# Mutating a nanobody against the NAS-39 CUB domain

The target is the CUB domain of zinc metalloproteinase nas-39 from Caenorhabditis elegans.

Target sequence: GGPIYANEGVIHSPKYPESYPPNSDCQWTIHVDENSQVAIEFVYFHLEQHKECIYDRLILTEGISKNSKKDGKEMSETFCGLIEKKTIVSKTNQISLRFFSDNSVQKTGFELRFTKE

Starting nanobody, numbered sequentially along the chain: QVQLVESGGGLVQPGGSLRLSCAASGFTISNYDVGWFRQDPGKEREFVAALSSGGGSTAYADSVKGRFTISRDNAKNTLYLQMNNPKPEDTAVYYCARLKLLLGGEYSPDLKYWGQGTQVTVSS

Modelled complex:
Amino acid sequence: GGPIYANEGVIHSPKYPESYPPNSDCQWTIHVDENSQVAIEFVYFHLEQHKECIYDRLILTEGISKNSKKDGKEMSETFCGLIEKKTIVSKTNQISLRFFSDNSVQKTGFELRFTKE
Amino acid sequence: QVQLVESGGGLVQPGGSLRLSCAASGFTISNYDVGWFRQDPGKEREFVAALSSGGGSTAYADSVKGRFTISRDNAKNTLYLQMNNPKPEDTAVYYCARLKLLLGGEYSPDLKYWGQGTQVTVSS
């Protein structure tokens, strides 16, 4: 968990490749070089399925741009279920990941690969 | 070596039809989001159409929706743009590209993987 200052790496759910524990709350923040973007590849991803991803979930959040008038956009997207062959790219050089699991139904979890783009 | 080569451009009458092709080499086209953009000289490049990896979903710019159709042939590793009922406003150089899917669902062209472009001119 916590901040990661690197242009590439791998992030796993707790205990990966074993099933993640119940009641997890994990957070990572990836920082790559300035003027670059963060590409997140879903190498393996299997969390408890739900139409609205309100149980076990991974949330990707891009930071808010600051300016003198209005706050910039904060972009986030929530993932659950089984996901294959997906790459998500941030607009900035930073992206936050937060993983939650509830008290039941655990799956294998995830392996994510990130790179600078 | 990744390469995208557009073809099929030319002069077309309003209300006619034209089919653009984009031959891909160095990668399997069905494994990536791919799409078409267009640009007139002195203007910004404009999104036209996208096809998701696996072929499950398509997206179109409002200006072409209902008239243009994106498709691919996996055996030929080729992306297509069928242009029906073109208008003079569709005159542009058309580019195919691999796409980056941004957080929030927006497509952005991957500048490393563009084709050379093919000119489409719709007579007035």
């Amino acid at each position: 968990g916590g901040p990661i200052y690197a242009n590439e790496g791998v992030i796993h759910s707790p205990k990966y490749p074993e099933s993640y524990p119940p009641n997890s709350d994990c957070q990572w923040t990836i920082h790559v070089d300035e003027n670059s973007q963060v590409a997140i590849e879903f190498v393996y991803f299997h969390l408890e399925q739900h139409k609205e991803c309100i149980y076990d979930r991974l949330i990707l959040t891009e930071g808010i741009s600051k300016n003198s008038k209005k706050d910039g956009k904060e972009m986030s997207e929530t993932f659950c279920g089984l996901i294959e062959k997906k790459t998500i790219v941030s607009k900035t050089n930073q992206i936050s990941l937060r993983f939650f699991s509830d008290n039941s139904v655990q799956k294998t979890g995830f392996e994510l690969r990130f790179t600078k783009e | 070596q990744v390469q995208l080569v557009e073809s099929g451009g030319g002069l077309v009458q309003p209300g006619g039809s034209l089919r653009l092709s984009c031959a891909a080499s160095g990668f399997t086209i069905s494994n990536y989001d791919v799409g078409w953009f267009r640009q007139d000289p002195g203007k910004e490049r404009e999104f036209v159409a996208a096809l998701s990896s696996g072929g499950g979903s398509t997206a179109y710019a409002d200006s072409v929706k209902g008239r243009f159709t994106i498709s691919r042939d996996n055996a030929k590793n080729t992306l297509y743009l069928q242009m029906n009922n073109p208008k003079p406003e569709d005159t542009a150089v058309y580019y195919c590209a691999r796409l980056k899917l941004l957080l929030g669902g927006e497509y952005s062209p991957d500048l490393k993987y563009w084709g050379q472009g093919t000119q489409v001119t719709v007579s007035s």

All structures and binding effects here are computed predictions that only experiments could confirm.

## Trial 1

Q: Does mutating the binder from K to L at position 100 weaken or strengthen its grip?

A: It weakens the predicted grip. K100, in the binder's CDR3 loop, hydrogen-bonds to target Q37 and rests against V89. With leucine, no reliable binding arrangement emerges, perhaps because the side chain lacks a polar tip. The starting design remains the parent sequence.

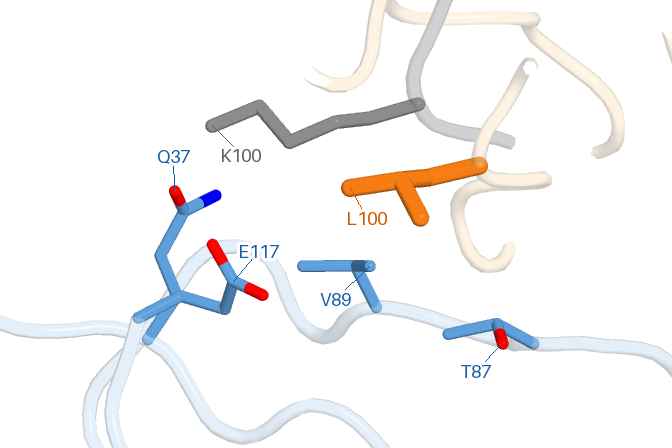
K (gray) to L (orange) at position 100, with target Q37, T87, V89 and E117 in blue. In every panel, a dashed line is a polar contact in that particular model; the description keeps to bonds found in a majority of the models.

## Trial 2

Q: Does L to R at position 102 make a weaker or stronger partner for the target?

A: Apparently neither, by prediction, so L102 stays. Leucine lies against target V89 and K91; arginine keeps V89 and hydrogen-bonds to Q37 and the S90 backbone. Salt bridges and a backbone bond form elsewhere, but binder L103 loses its backbone bond to target V89. The gains and losses may cancel.

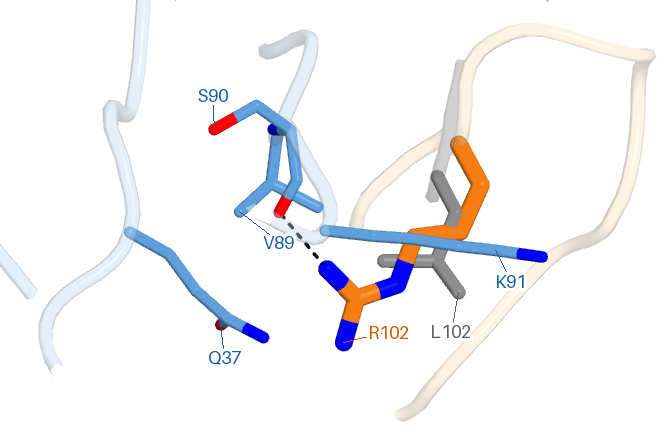
L to R at position 102, with target Q37, V89, S90 and K91.

## Trial 3

Q: Would L to F at position 101 with G to F at position 104 make a stronger or weaker candidate?

A: Weaker, the prediction suggests, and neither is kept. Binder L101 touches target I88 and pairs with the V89 backbone, while G104 grazes target M75 and E77. The variant cannot be placed with confidence, possibly because one or both rings crowd these strands.

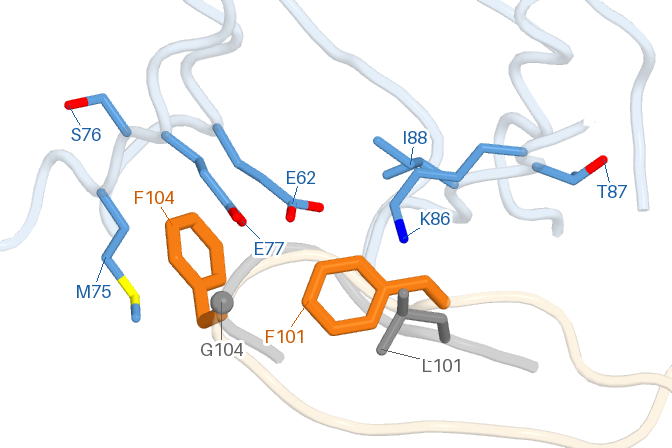
L to F at position 101 and G to F at position 104, with target M75, E77 and I88.

## Trial 4

Q: With L to I at position 101, does the binder hold more tightly than the parent sequence?

A: No, it is predicted to hold about as tightly, and L101 stays. Both isomers touch target I88 and bond to the V89 backbone, so side-chain branching seems to matter little here. A new salt bridge from binder K100 to target E117 brings no evident benefit.

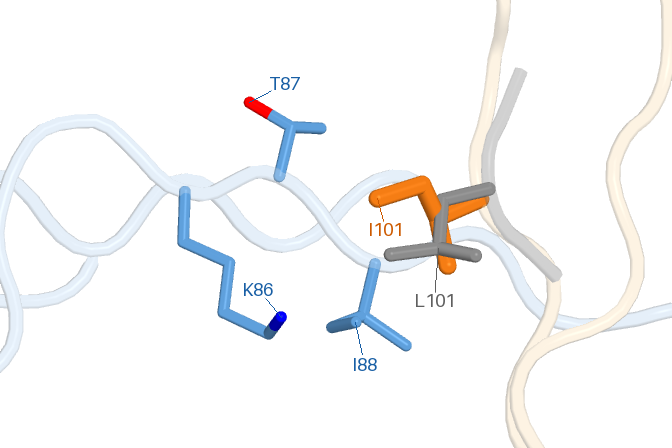
L to I at position 101, with target K86, T87 and I88.

## Trial 5

Q: If the parent sequence acquires L to N at position 103 and E to Y at position 106, which way does binding move?

A: Downward, by prediction, so both are dropped. Binder L103 nestles among target L60, T61, E62, M75, E77 and I88, and binder E106 forms a salt bridge with target K91. The variant has no dependable placement. A polar amide may suit the partly hydrophobic patch poorly, and tyrosine removes the bridging charge; either could be responsible.

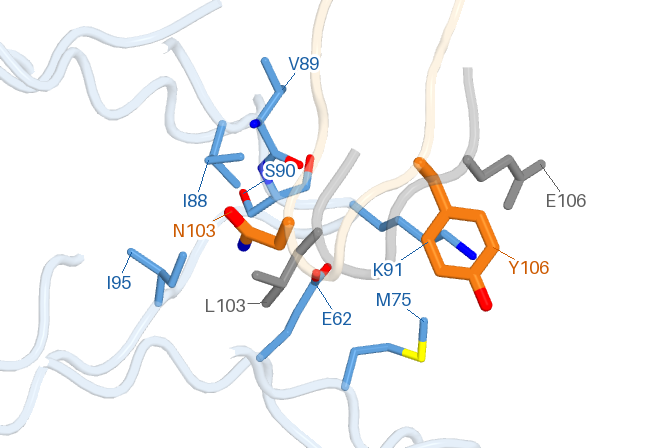
L to N at position 103 and E to Y at position 106, overlaid on the parent's pose, with target M75, I88 and K91.

## Trial 6

Q: Is it true that combining N to Y at position 31, L to W at position 103 and E to W at position 106 makes binding poorer?

A: Yes, predicted binding is poorer, and none is kept. Binder N31 only brushes target K85, but the other mutations again replace the well-packed L103 and the charged E106. The modelled complex is too uncertain to single out a cause.

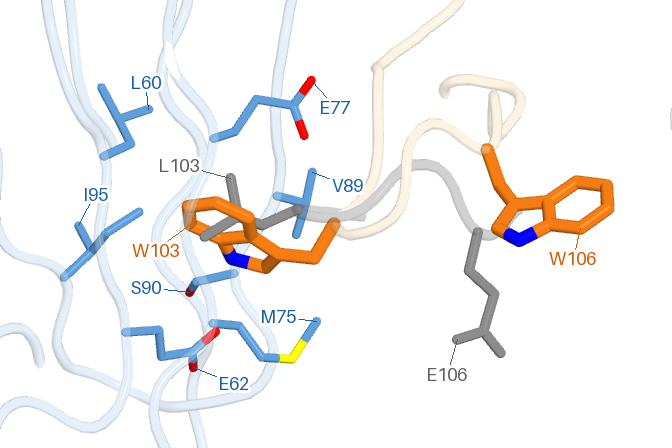
L to W at position 103 and E to W at position 106, with target L60, M75, E77 and V89.

## Trial 7

Q: Does L to I at position 101 with L to D at position 103 weaken or strengthen the grip?

A: It weakens the computed grip and leaves no trustworthy complex, so the parent sequence stands. Since I101 alone is neutral, D103 is the likely cause. Burying a carboxylate among target L60, M75 and I88, near the acidic E62 and E77, should be costly.

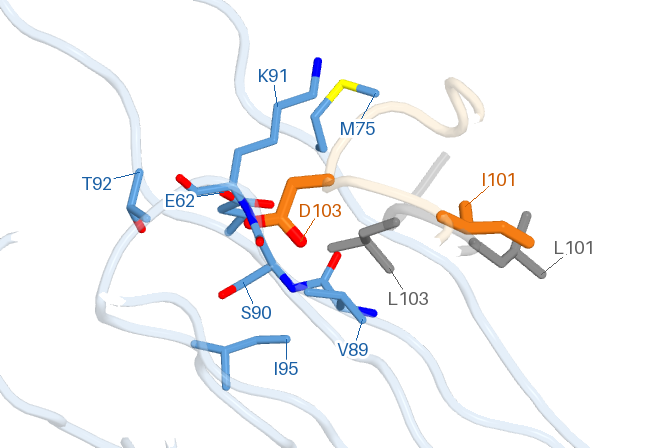
L to I at position 101 and L to D at position 103, overlaid on the parent's pose, with target E62, M75 and V89.

## Trial 8

Q: Is a variant with L to K at position 102 and L to F at position 103 a weaker or stronger partner?

A: Weaker, it appears from the prediction, and it is set aside. Binder L102 lies against target V89 and K91 and L103 fills the patch around target L60, but their replacements' contacts are unclear. Position 102 tolerates a positive arginine, so suspicion leans toward F103, without proof.

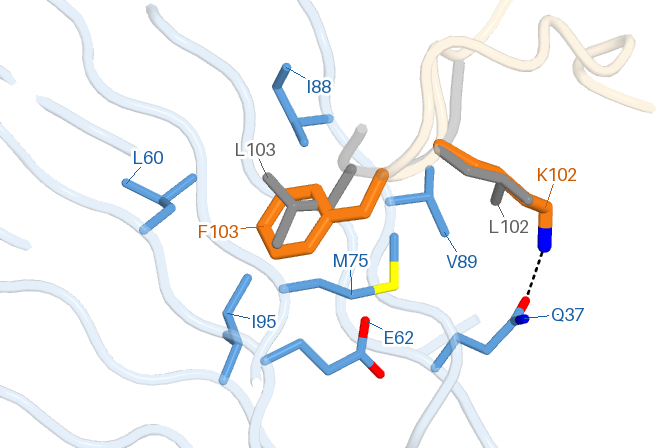
L to K at position 102 and L to F at position 103, with target Q37, L60, M75 and V89.

## Trial 9

Q: Would S to Q at position 53 make a stronger or weaker candidate?

A: Stronger, as computed, and Q53 joins the parent sequence. In the binder's CDR2, serine makes no lasting contact, whereas the longer glutamine just reaches target K85. Binder L103 meanwhile loses touch with target M75. These small shifts do not explain the gain.

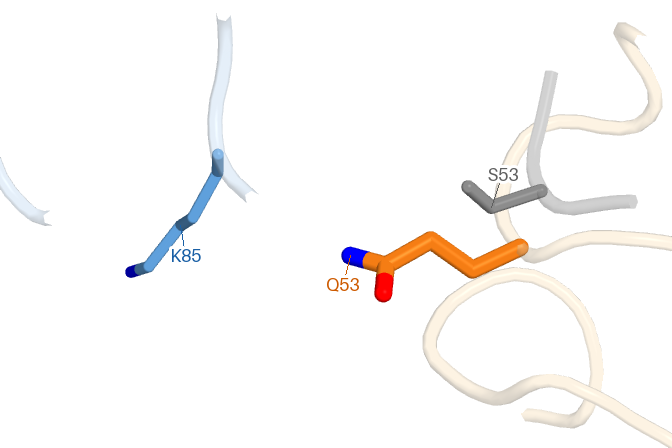
S to Q at position 53, with target K85.

## Trial 10

Q: With L to R at position 101, does the binder hold more tightly than the parent sequence?

A: Yes, it is predicted to hold more tightly, and R101 is carried forward. Arginine keeps leucine's backbone bond to target V89, lies along I88 and adds a salt bridge to E77. That pairing plausibly outweighs repulsion from nearby target K86. Binder L103 also regains contact with target M75.

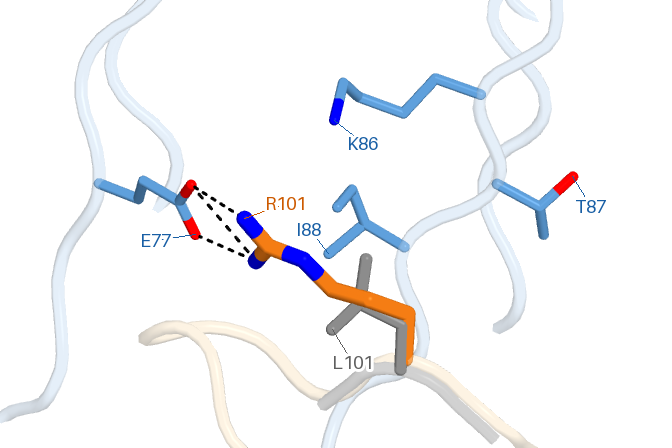
L to R at position 101, with target E77, K86, T87 and I88.

## Trial 11

Q: If the parent sequence acquires L to R at position 102, G to Q at position 104 and L to E at position 111, which way does binding move?

A: Upward, by prediction, and all three are kept. Binder R102 retains leucine's contact with target K91 and adds hydrogen bonds to Q37 and the V89 and S90 backbones. Binder Q104 keeps glycine's backbone bond to target E77, while also touching M75 and bonding to the S76 backbone. Binder L103 gains contact with target E77 but loses its backbone bond to V89.

Position 111 has no steady contact before or after. R102 alone is neutral in trial 2, making Q104 a plausible contributor, but this trial isolates no mutation.

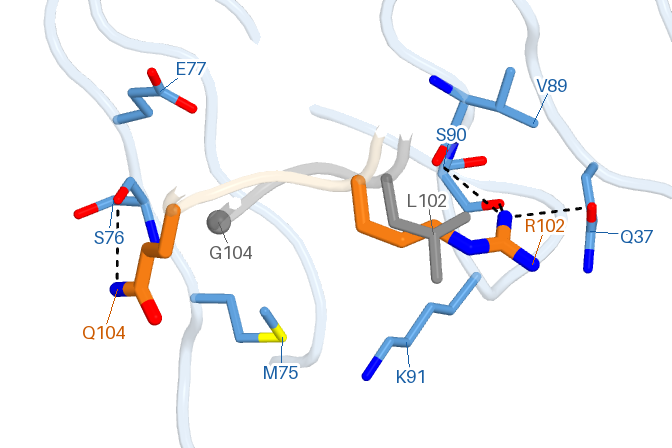
L to R at position 102 and G to Q at position 104, with target Q37, M75, S76, V89 and S90.

## Trial 12

Q: Is it true that L to F at position 103 with G to F at position 105 makes binding poorer?

A: Yes, far poorer in the prediction, so both are discarded. Binder L103 fits against target L60, M75 and I88, while G105 skims target E77. The variant finds no convincing fit; added bulk or the loss of glycine's flexibility may distort the loop.

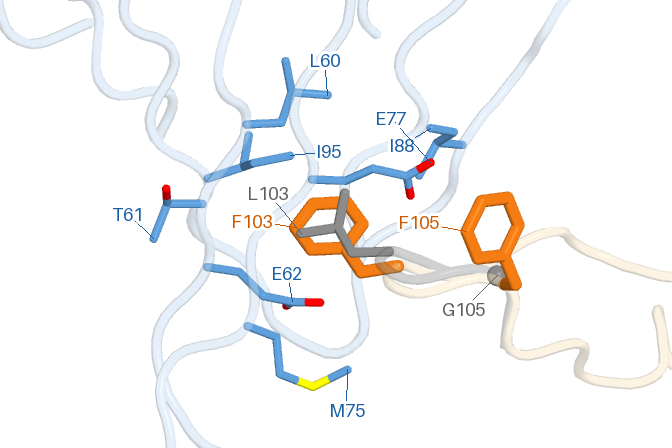
L to F at position 103 and G to F at position 105, with target L60, M75, E77 and I88.

## Trial 13

Q: Do Q to W at position 53, R to Q at position 101 and R to W at position 102 together weaken or strengthen the grip?

A: They greatly weaken the predicted grip and are dropped. The new geometry is uncertain, but Q101 cannot form arginine's salt bridge to target E77, and W102 is unlikely to reproduce the bonds to target Q37, V89 and S90. Replacing binder Q53, which lightly touches target K85, K86 and T87, may also matter.

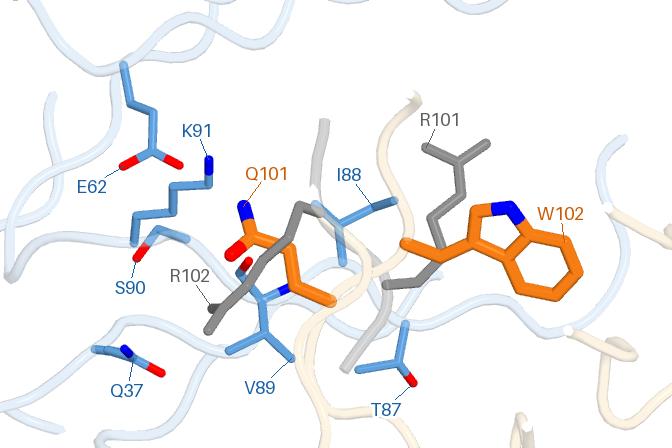
R to Q at position 101 and R to W at position 102, overlaid on the parent's pose, with target Q37, I88, V89 and S90.

## Trial 14

Q: Is a variant with R to T at position 102 and L to F at position 103 a weaker or stronger partner?

A: Much weaker, as modelled, so the parent sequence stands. F103 spreads further than leucine, reaching target S76, V89, S90 and I95, and the binder's CDR1 and CDR2 gain contacts. However, T102 keeps only the contact with target K91, and binder K100 and Q104 lose their hydrogen bonds too. Broader packing apparently cannot replace that polar network.

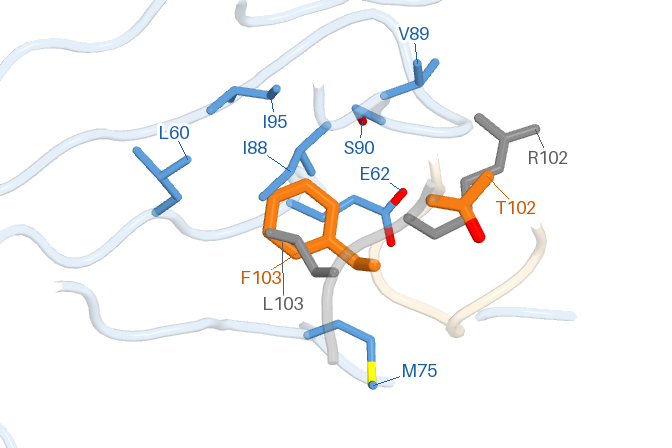
R to T at position 102 and L to F at position 103, with target L60, M75, V89, S90 and I95.

## Trial 15

Q: Would D to Q at position 33 with Q to R at position 104 make a stronger or weaker candidate?

A: Far weaker, by prediction, and neither is kept. Binder D33 only grazes target T87, while Q104 engages target M75, S76 and E77. Arginine may fit that spot poorly despite the nearby acid, but without a reliable complex the cause stays open.

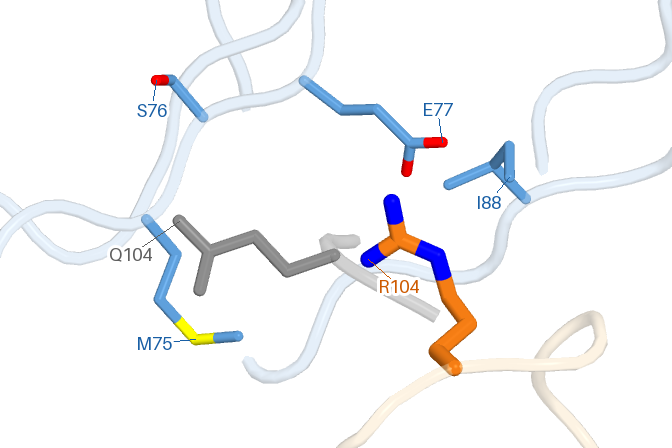
Q to R at position 104, overlaid on the parent's pose, with target M75, S76, E77 and I88.

## Trial 16

Q: With K to Y at position 100 and D to N at position 110, does the binder hold more tightly than the parent sequence?

A: Yes, it is expected to hold more tightly, and both are kept. Y100 gives up lysine's bond to target Q37 but stays against V89, and both leans on and hydrogen-bonds to E117. Binder N110 just reaches target E117, whereas D110 has no steady contact. Tyrosine offers the polar tip that leucine lacks in trial 1, and removing a negative charge near E117 may also help; their shares cannot be separated.

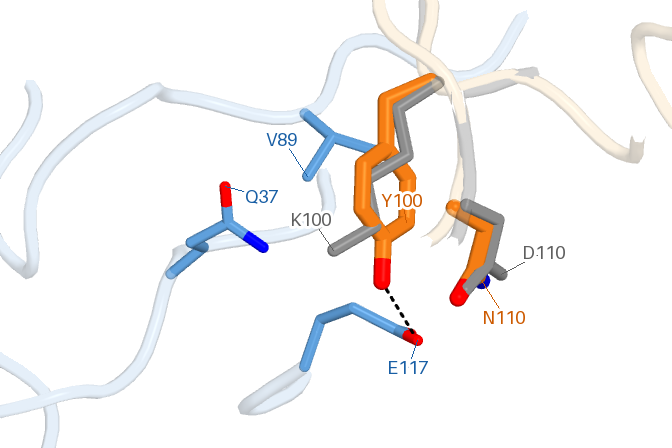
K to Y at position 100 and D to N at position 110, with target Q37, V89 and E117.

## What this target wants from a binder

The best design comes from trial 16 and is predicted to bind far better than the start, with a confidently modelled interface. It carries Q53, Y100, R101, R102, Q104, N110 and E111.

Final sequence: QVQLVESGGGLVQPGGSLRLSCAASGFTISNYDVGWFRQDPGKEREFVAALSQGGGSTAYADSVKGRFTISRDNAKNTLYLQMNNPKPEDTAVYYCARLYRRLQGEYSPNEKYWGQGTQVTVSS

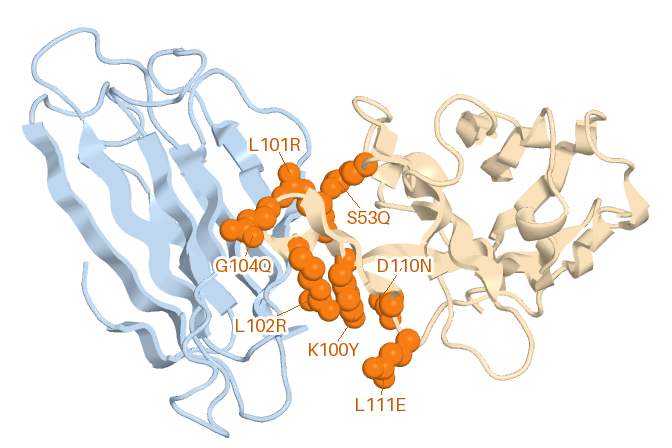
The final complex, with the target pale blue, the binder pale orange and the side chains that differ from the start as orange spheres.

The predictions favor a CDR3 that lies along the target's strands, with a hydrophobic anchor flanked by polar contacts. Binder L103 is that anchor, set against target L60, T61, M75, E77 and I88.

Around it, they favor side chains that both pack and bond: tyrosine at 100 for target V89 and E117, arginine at 101 for target I88 and E77, arginine at 102 for target Q37, K91 and the V89 and S90 backbones, and glutamine at 104 for target M75 and S76. Binder E106 supplies a negative partner for target K91, and binder Q53 ends up against target K85 and hydrogen-bonded to T87.

The predictions disfavor leucine at 100 and every tested combination that replaces L103, removes the charge at 106, puts phenylalanine at 104 or 105 or arginine at 104, or gives up the arginines at 101 and 102. Most of these warnings come from grouped mutations, so they apply less firmly to any single residue.